Q: The target is a hemerythrin domain-containing protein from Mesorhizobium: MADQLPNVDRLQCLNLANSIVPLTRDVHRYEETVVFPAYEAALTMAKASLSSVTRLRAEHIEDECFAGEVTEALLAIGHGEGTENAEAVGFMLRGFFESLRRHIAFEREHLLPRIGIDE

The starting binder is a nanobody, numbered sequentially along its chain: QVQLQESGGGLVQAGGSLTLSCAVSGLVSSIKTVGWFRQAPGKEREFVAAIMRRIGITYYTDSVKGRFTISRDNAKNTVFLQMNSLKPEDTAVYYCAASRRYNLLYIKEESAYNYWGQGTQVTVSS

Co-folded model of the target and the binder:
Amino acid sequence: MADQLPNVDRLQCLNLANSIVPLTRDVHRYEETVVFPAYEAALTMAKASLSSVTRLRAEHIEDECFAGEVTEALLAIGHGEGTENAEAVGFMLRGFFESLRRHIAFEREHLLPRIGIDE
Amino acid sequence: QVQLQESGGGLVQAGGSLTLSCAVSGLVSSIKTVGWFRQAPGKEREFVAAIMRRIGITYYTDSVKGRFTISRDNAKNTVFLQMNSLKPEDTAVYYCAASRRYNLLYIKEESAYNYWGQGTQVTVSS
Repeated sequence: MADQLPNVDRLQCLNLANSIVPLTRDVHRYEETVVFPAYEAALTMAKASLSSVTRLRAEHIEDECFAGEVTEALLAIGHGEGTENAEAVGFMLRGFFESLRRHIAFEREHLLPRIGIDE
Repeated sequence: QVQLQESGGGLVQAGGSLTLSCAVSGLVSSIKTVGWFRQAPGKEREFVAAIMRRIGITYYTDSVKGRFTISRDNAKNTVFLQMNSLKPEDTAVYYCAASRRYNLLYIKEESAYNYWGQGTQVTVSS
């Protein structure tokens, strides 16, 4: 059965779907290899708990799971499934971007002042 | 192995308020979304509201928007449904449900939820 796709919205969904997980993993890889070791060293020098780093690593796992579900949803919409569920699409995108915003805000407030990398 | 226990149901006059609670126990770290469904006498169970537990993003069915608020206290592993301006048509057994997925496109569908509570009766008198 040949489906007629909305040209702009479906193509944008497919393009976004292809970029979300790779982008998320690239940011996380940089943070895990550069930022978190520097933060761990600063906490160790201050004789502080490393529990905040453990939480940040756990958040990366959850963010990647979320990005995966967002990708699944966007792929389905791009192939003509679930497009009548516009509230779910909005809910999904708001959730994804809010998760990213909270992650960045935490790093700006707590990590970057300690390690001085992002001057 | 997740268990859900609802509480807070009861009898209330139209225009009144109730707060339902859903305590989540067991492997709580596996739960990403918690929702409320309700079943009125002689009707199919229907979606009411859901919350993504960690992120706090909420979604409501149209008939309860502005009257009901879903919220969570992750420290106590509890989800709440604050019901205001209750109407006789809100009379139903209310069920808490939990999913191991965020359920983006399927958040309103019963089949997307892995675990269910036993239900709590809410009766709104006219």

A: All structures and binding changes here are computed predictions, not measurements.

Q: Would L104->V in the binder be a gain or a loss for binding to the target?

A: A predicted gain, and the edit is kept. In CDR3, both leucine and valine rest against target F66, E69, V70 and A73, but valine trades target M92 for V89. Its shorter, branched side chain may fit this largely hydrophobic patch between helices more comfortably.

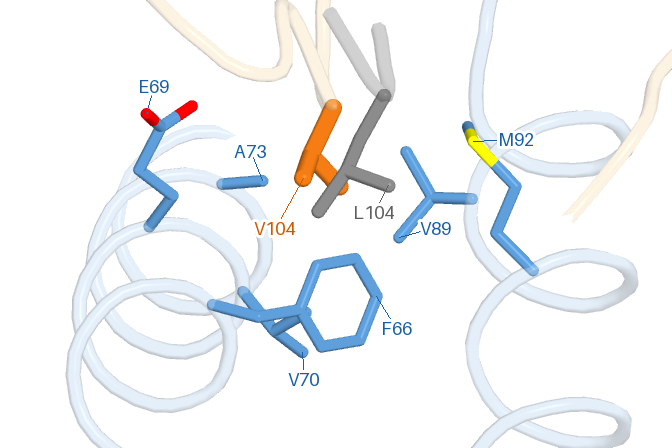
L104->V beside target F66, E69, V70, A73, V89 and M92, with the old side chain gray, the new one orange and target residues blue. Here and below, any dashes link polar atoms that lie close in one sampled model; a bond that most other predictions lack is treated as absent in the text.

Q: Relative to the best design so far, would T58->S + N103->W be expected to raise or lower binding?

A: Lower it, most likely, so both are dropped. Binder T58 in CDR2 only grazes target F91, while N103 in CDR3 has a backbone hydrogen bond to target E69. The mutant cannot be placed reliably on the target. Tryptophan's bulk may disturb the loop, but the two effects cannot be separated.

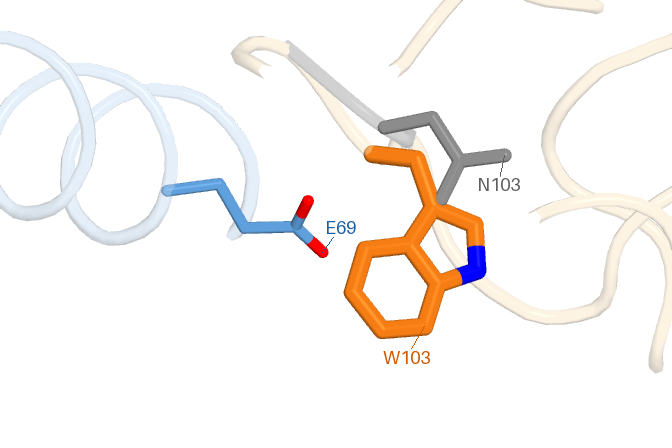
N103->W with target E69.

Q: How would Y59->E + R101->M affect affinity for the target?

A: Predicted affinity decreases, and neither edit stays. Before, binder Y59 in CDR2 lies against target A88 and F91, and R101 in CDR3 forms salt bridges with target E69 and E72. The mutant docks differently, its E59 pairing with target R25 and its M101 meeting target I61 and C65. These contacts apparently do not repay the lost aromatic packing and charge pairing.

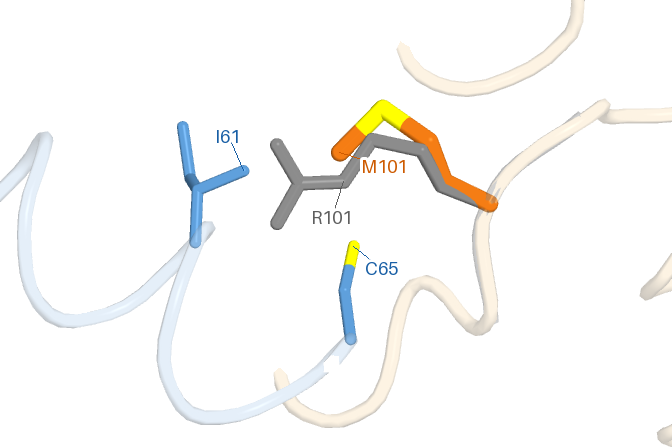
R101->M with target I61 and C65, the old binder overlaid on the mutant's pose.

Q: Is the N103->D mutant a stronger binder than the best design so far, or a weaker one?

A: A far weaker one by prediction, so N103 stays. Asparagine has the backbone hydrogen bond to target E69, whereas aspartate yields no trustworthy bound structure. The two are nearly the same size, which suggests that a negative charge is unwelcome near that glutamate.

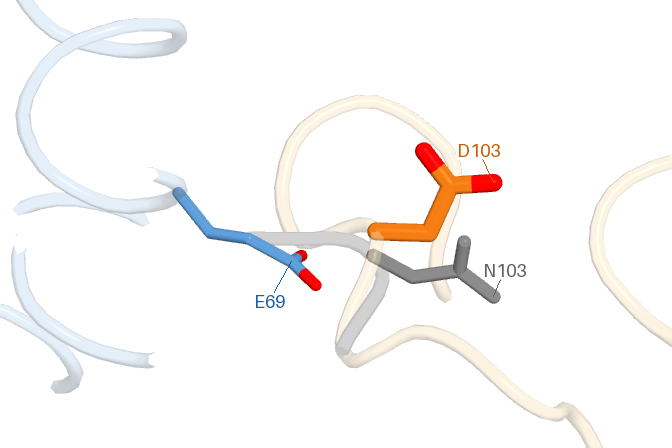
N103->D with target E69.

Q: Would Y59->F be a gain or a loss?

A: Neither one; predicted binding is about the same, and Y59 remains. Without the hydroxyl, the ring still meets target A88 but leaves F91. The binder shifts, so its R54 gains target F66 and a salt bridge to D63, while its M52 loses F66 and its I57 loses F66 and F96. These changes may roughly cancel.

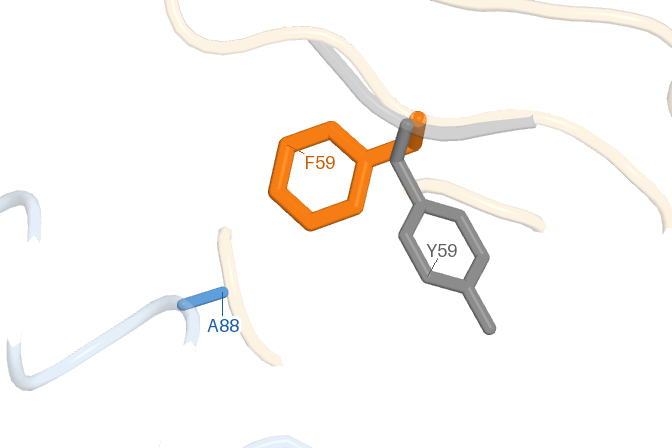
Y59->F with target A88, the old binder overlaid on the mutant's pose.

Q: Would R54->K be expected to raise or lower binding?

A: Lower it sharply, according to the prediction, so it is discarded. Binder R54 in CDR2 leans on target E62, and with lysine no dependable binding position emerges. Both residues are positive, so charge alone seems insufficient here. The contacts do not explain so large a drop.

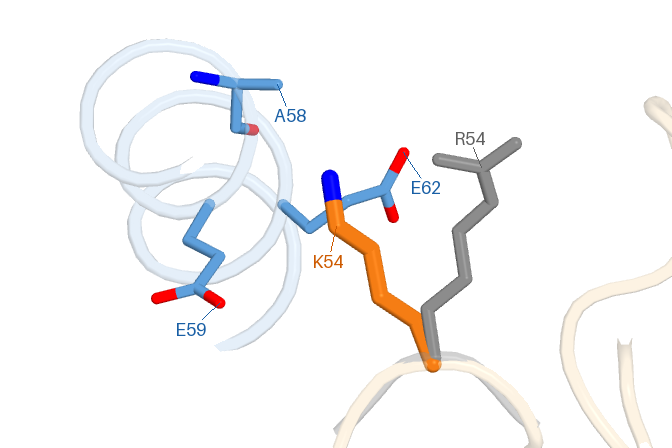
R54->K overlaid on the earlier design's pose, near target A58, E59 and E62.

Q: What is the effect of R54->S + E109->S on affinity?

A: Predicted affinity increases, and both edits join L104->V. Binder S54 touches target E62, as arginine does. In CDR3, E109 just brushes target N85, and S109 has no lasting contact. Meanwhile binder L105 gains target G82. Smaller side chains may let the loops settle more closely, but neither edit can be credited alone.

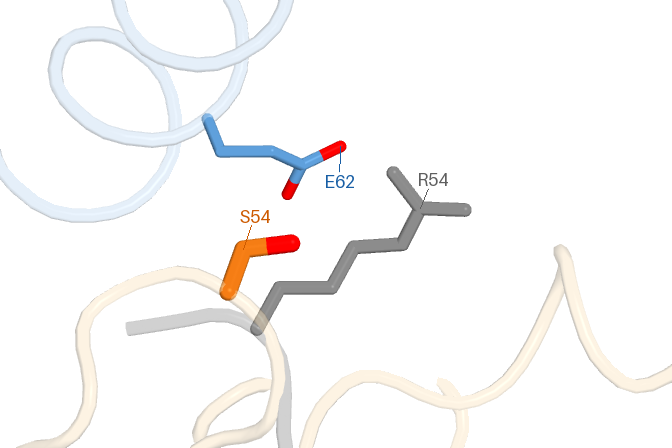
R54->S with target E62.

Q: Which better describes the V104->F mutant: stronger than the best design so far, or weaker?

A: Much weaker, as modelled, so V104 is retained. Valine nestles among target F66, E69, V70, A73 and V89, while the phenylalanine mutant has no convincing fit. Since valine also does better than leucine, the space is probably too tight for an aromatic ring.

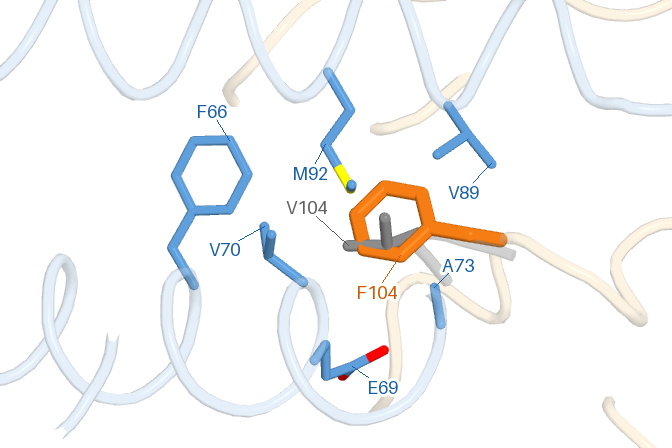
V104->F with target F66, E69, V70, A73, V89 and M92.

Q: Would the binder edit N103->H be a gain or a loss?

A: A predicted loss, and it is not kept. Histidine preserves the backbone hydrogen bond to target E69, so the contacts leave this unexplained. Taken with the aspartate and tryptophan mutants, it suggests that small, neutral asparagine suits the shape and surroundings of this loop.

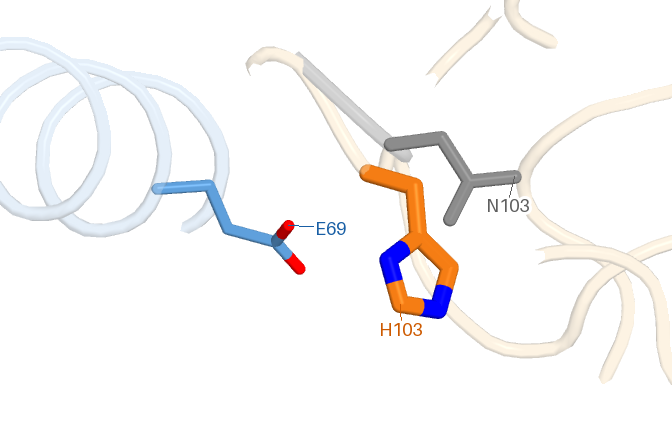
Binder N103->H with target E69.

Q: Relative to the best design so far, would M52->R + V104->Y raise or lower binding?

A: The pair is expected to lower it greatly, and is set aside. Binder M52 in CDR2 and V104 both lie against target F66, with V104 also filling the neighboring patch. How the mutant would sit is uncertain. Tyrosine may crowd the site as phenylalanine seems to, and arginine brings charge to a nonpolar contact, so either or both could be responsible.

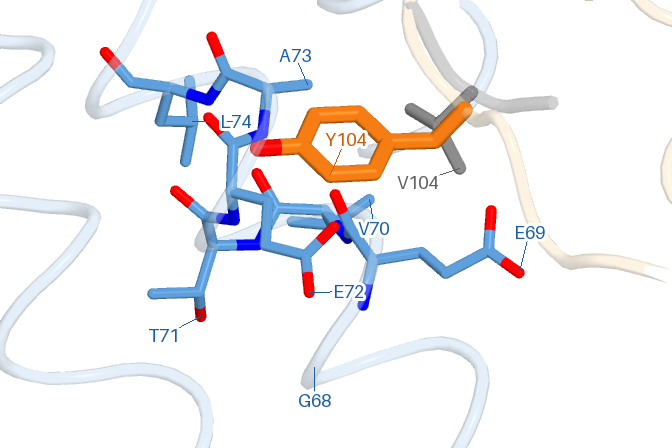
V104->Y overlaid on the earlier design's pose, beside target G68 through L74.

Q: How would K108->N affect affinity?

A: It has no discernible effect on predicted affinity, so K108 stays. Lysine and asparagine at this CDR3 position both only skim target N85. Side-chain length and charge probably matter little at such a marginal contact.

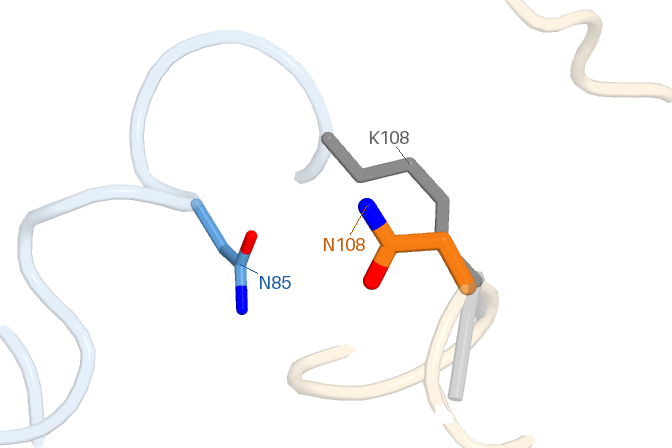
K108->N with target N85.

Q: Is the I55->D + R101->N mutant a stronger binder or a weaker one?

A: It is predicted to be far weaker, and neither edit is carried forward. Binder I55 in CDR2 contacts target E62, D63 and F66, while binder R101 pairs with target E69 and E72. No reliable complex emerges for the mutant. Adding a negative charge and removing a positive one plausibly works against this acidic helix, though each edit's share is unknown.

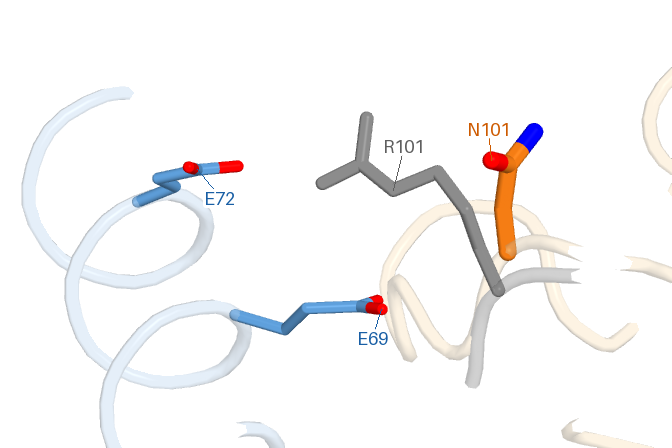
R101->N overlaid on the earlier design's pose, with target E69 and E72.

Q: Would I55->R be a gain or a loss?

A: A large predicted gain, and it is kept. Where isoleucine touches target E62, D63 and F66, arginine forms a salt bridge with D63, hydrogen bonds to S99, and lies along F96 and L100. Nearby, binder S54 leaves target E62 for F66 and a hydrogen bond to D63, and binder R53 takes up the E62 contact. Arginine seems to suit this mixed surface, with a long stem for nonpolar neighbors and a charged tip for polar ones.

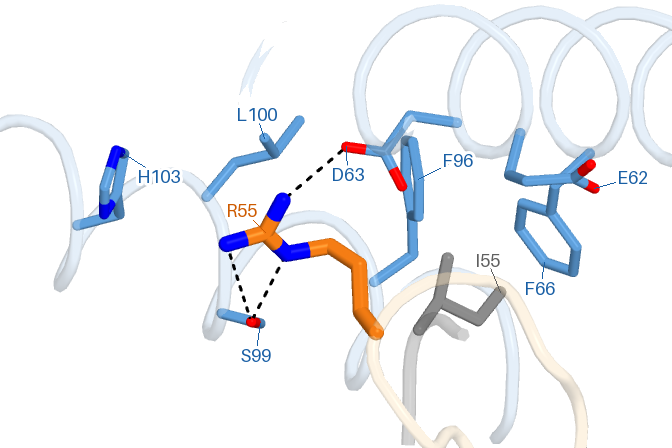
I55->R with target E62, D63, F66, F96, S99, L100 and H103.

Q: Would Y106->N be expected to raise or lower binding?

A: Neither; predicted binding is essentially unchanged, and Y106 remains. This CDR3 tyrosine hydrogen bonds to E81 in a target loop, whereas asparagine makes no consistent contact. The bond apparently adds little, perhaps because water can replace it.

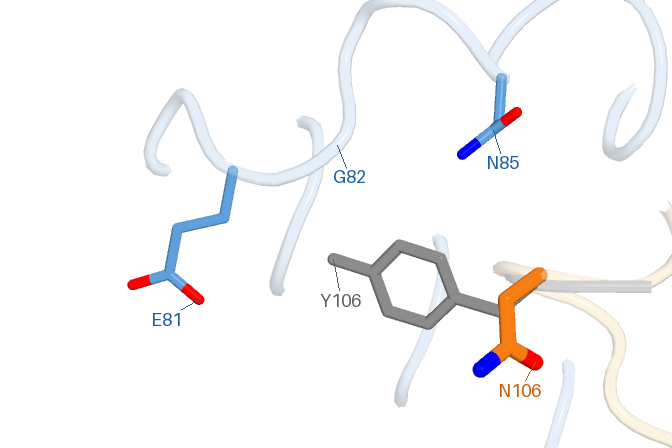
Y106->N with target E81, G82 and N85.

Q: What is the effect of V104->S on affinity?

A: Predicted affinity decreases, so valine stays. Serine holds on to target F66 and reaches M92, but gives up E69, V70, A73 and V89. The binder also shifts. Its R55 leaves target F96 and gains a salt bridge to target E59, a backbone hydrogen bond to target R102 and contact with target H103. Binder K32 and M52 lose target C65 and M92, respectively. Serine is probably too small and polar to anchor CDR3 in the same place.

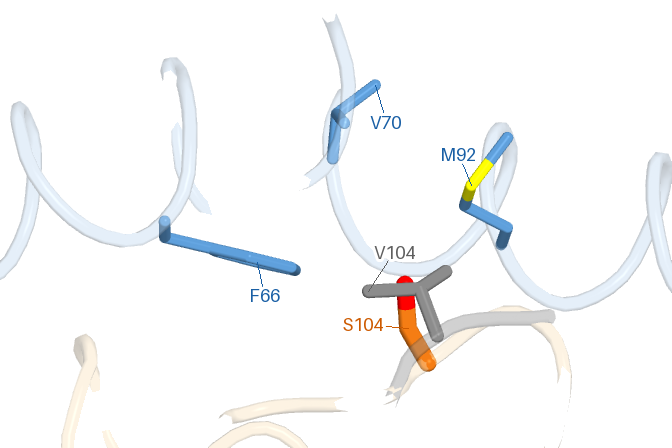
V104->S with target F66, V70 and M92, the old binder overlaid on the mutant's pose.

Q: Which design is best overall?

A: The one carrying L104->V + R54->S + E109->S + I55->R, predicted to bind far better than the start, with a confidently modelled interface: QVQLQESGGGLVQAGGSLTLSCAVSGLVSSIKTVGWFRQAPGKEREFVAAIMRSRGITYYTDSVKGRFTISRDNAKNTVFLQMNSLKPEDTAVYYCAASRRYNVLYIKSESAYNYWGQGTQVTVSS

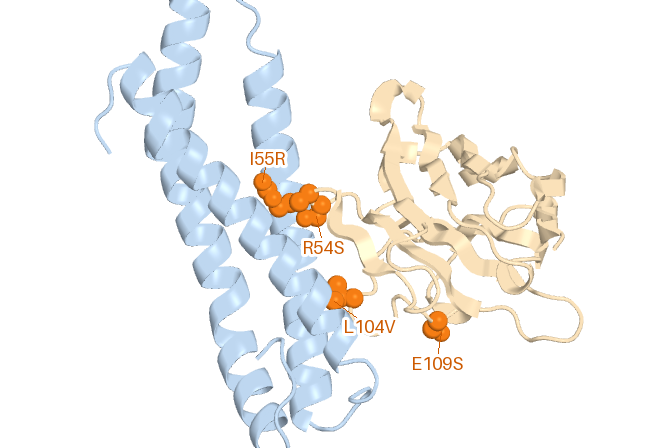
The whole final complex, with the target pale blue, the binder pale orange and side chains that differ from the start as orange spheres.

Q: What does this target want from a binder?

A: The predictions favor covering the hydrophobic surface around target F66, V70, M92 and F96 while complementing the acidic E62, D63 and E69 beside it.

In the binder's CDR3, that means a compact hydrophobic side chain at 104, where valine does best, and asparagine at 103. Binder Y102 and L105 add packing and hydrogen bonds on either side, though no edit tests them. In CDR2, the predictions favor arginine at 55, reaching target D63 and S99, with binder M52, I57 and an aromatic residue at 59 covering nonpolar surface. Serine fits at 54, although its benefit appears only alongside E109->S. In CDR1, K32 supplies a salt bridge to target E62. Binder positions 106 and 108 look more forgiving.

The predictions disfavor an aromatic ring or serine at 104, aspartate or histidine at 103, and lysine at 54. They also disfavor making CDR2 more acidic while removing the positive charge at 101.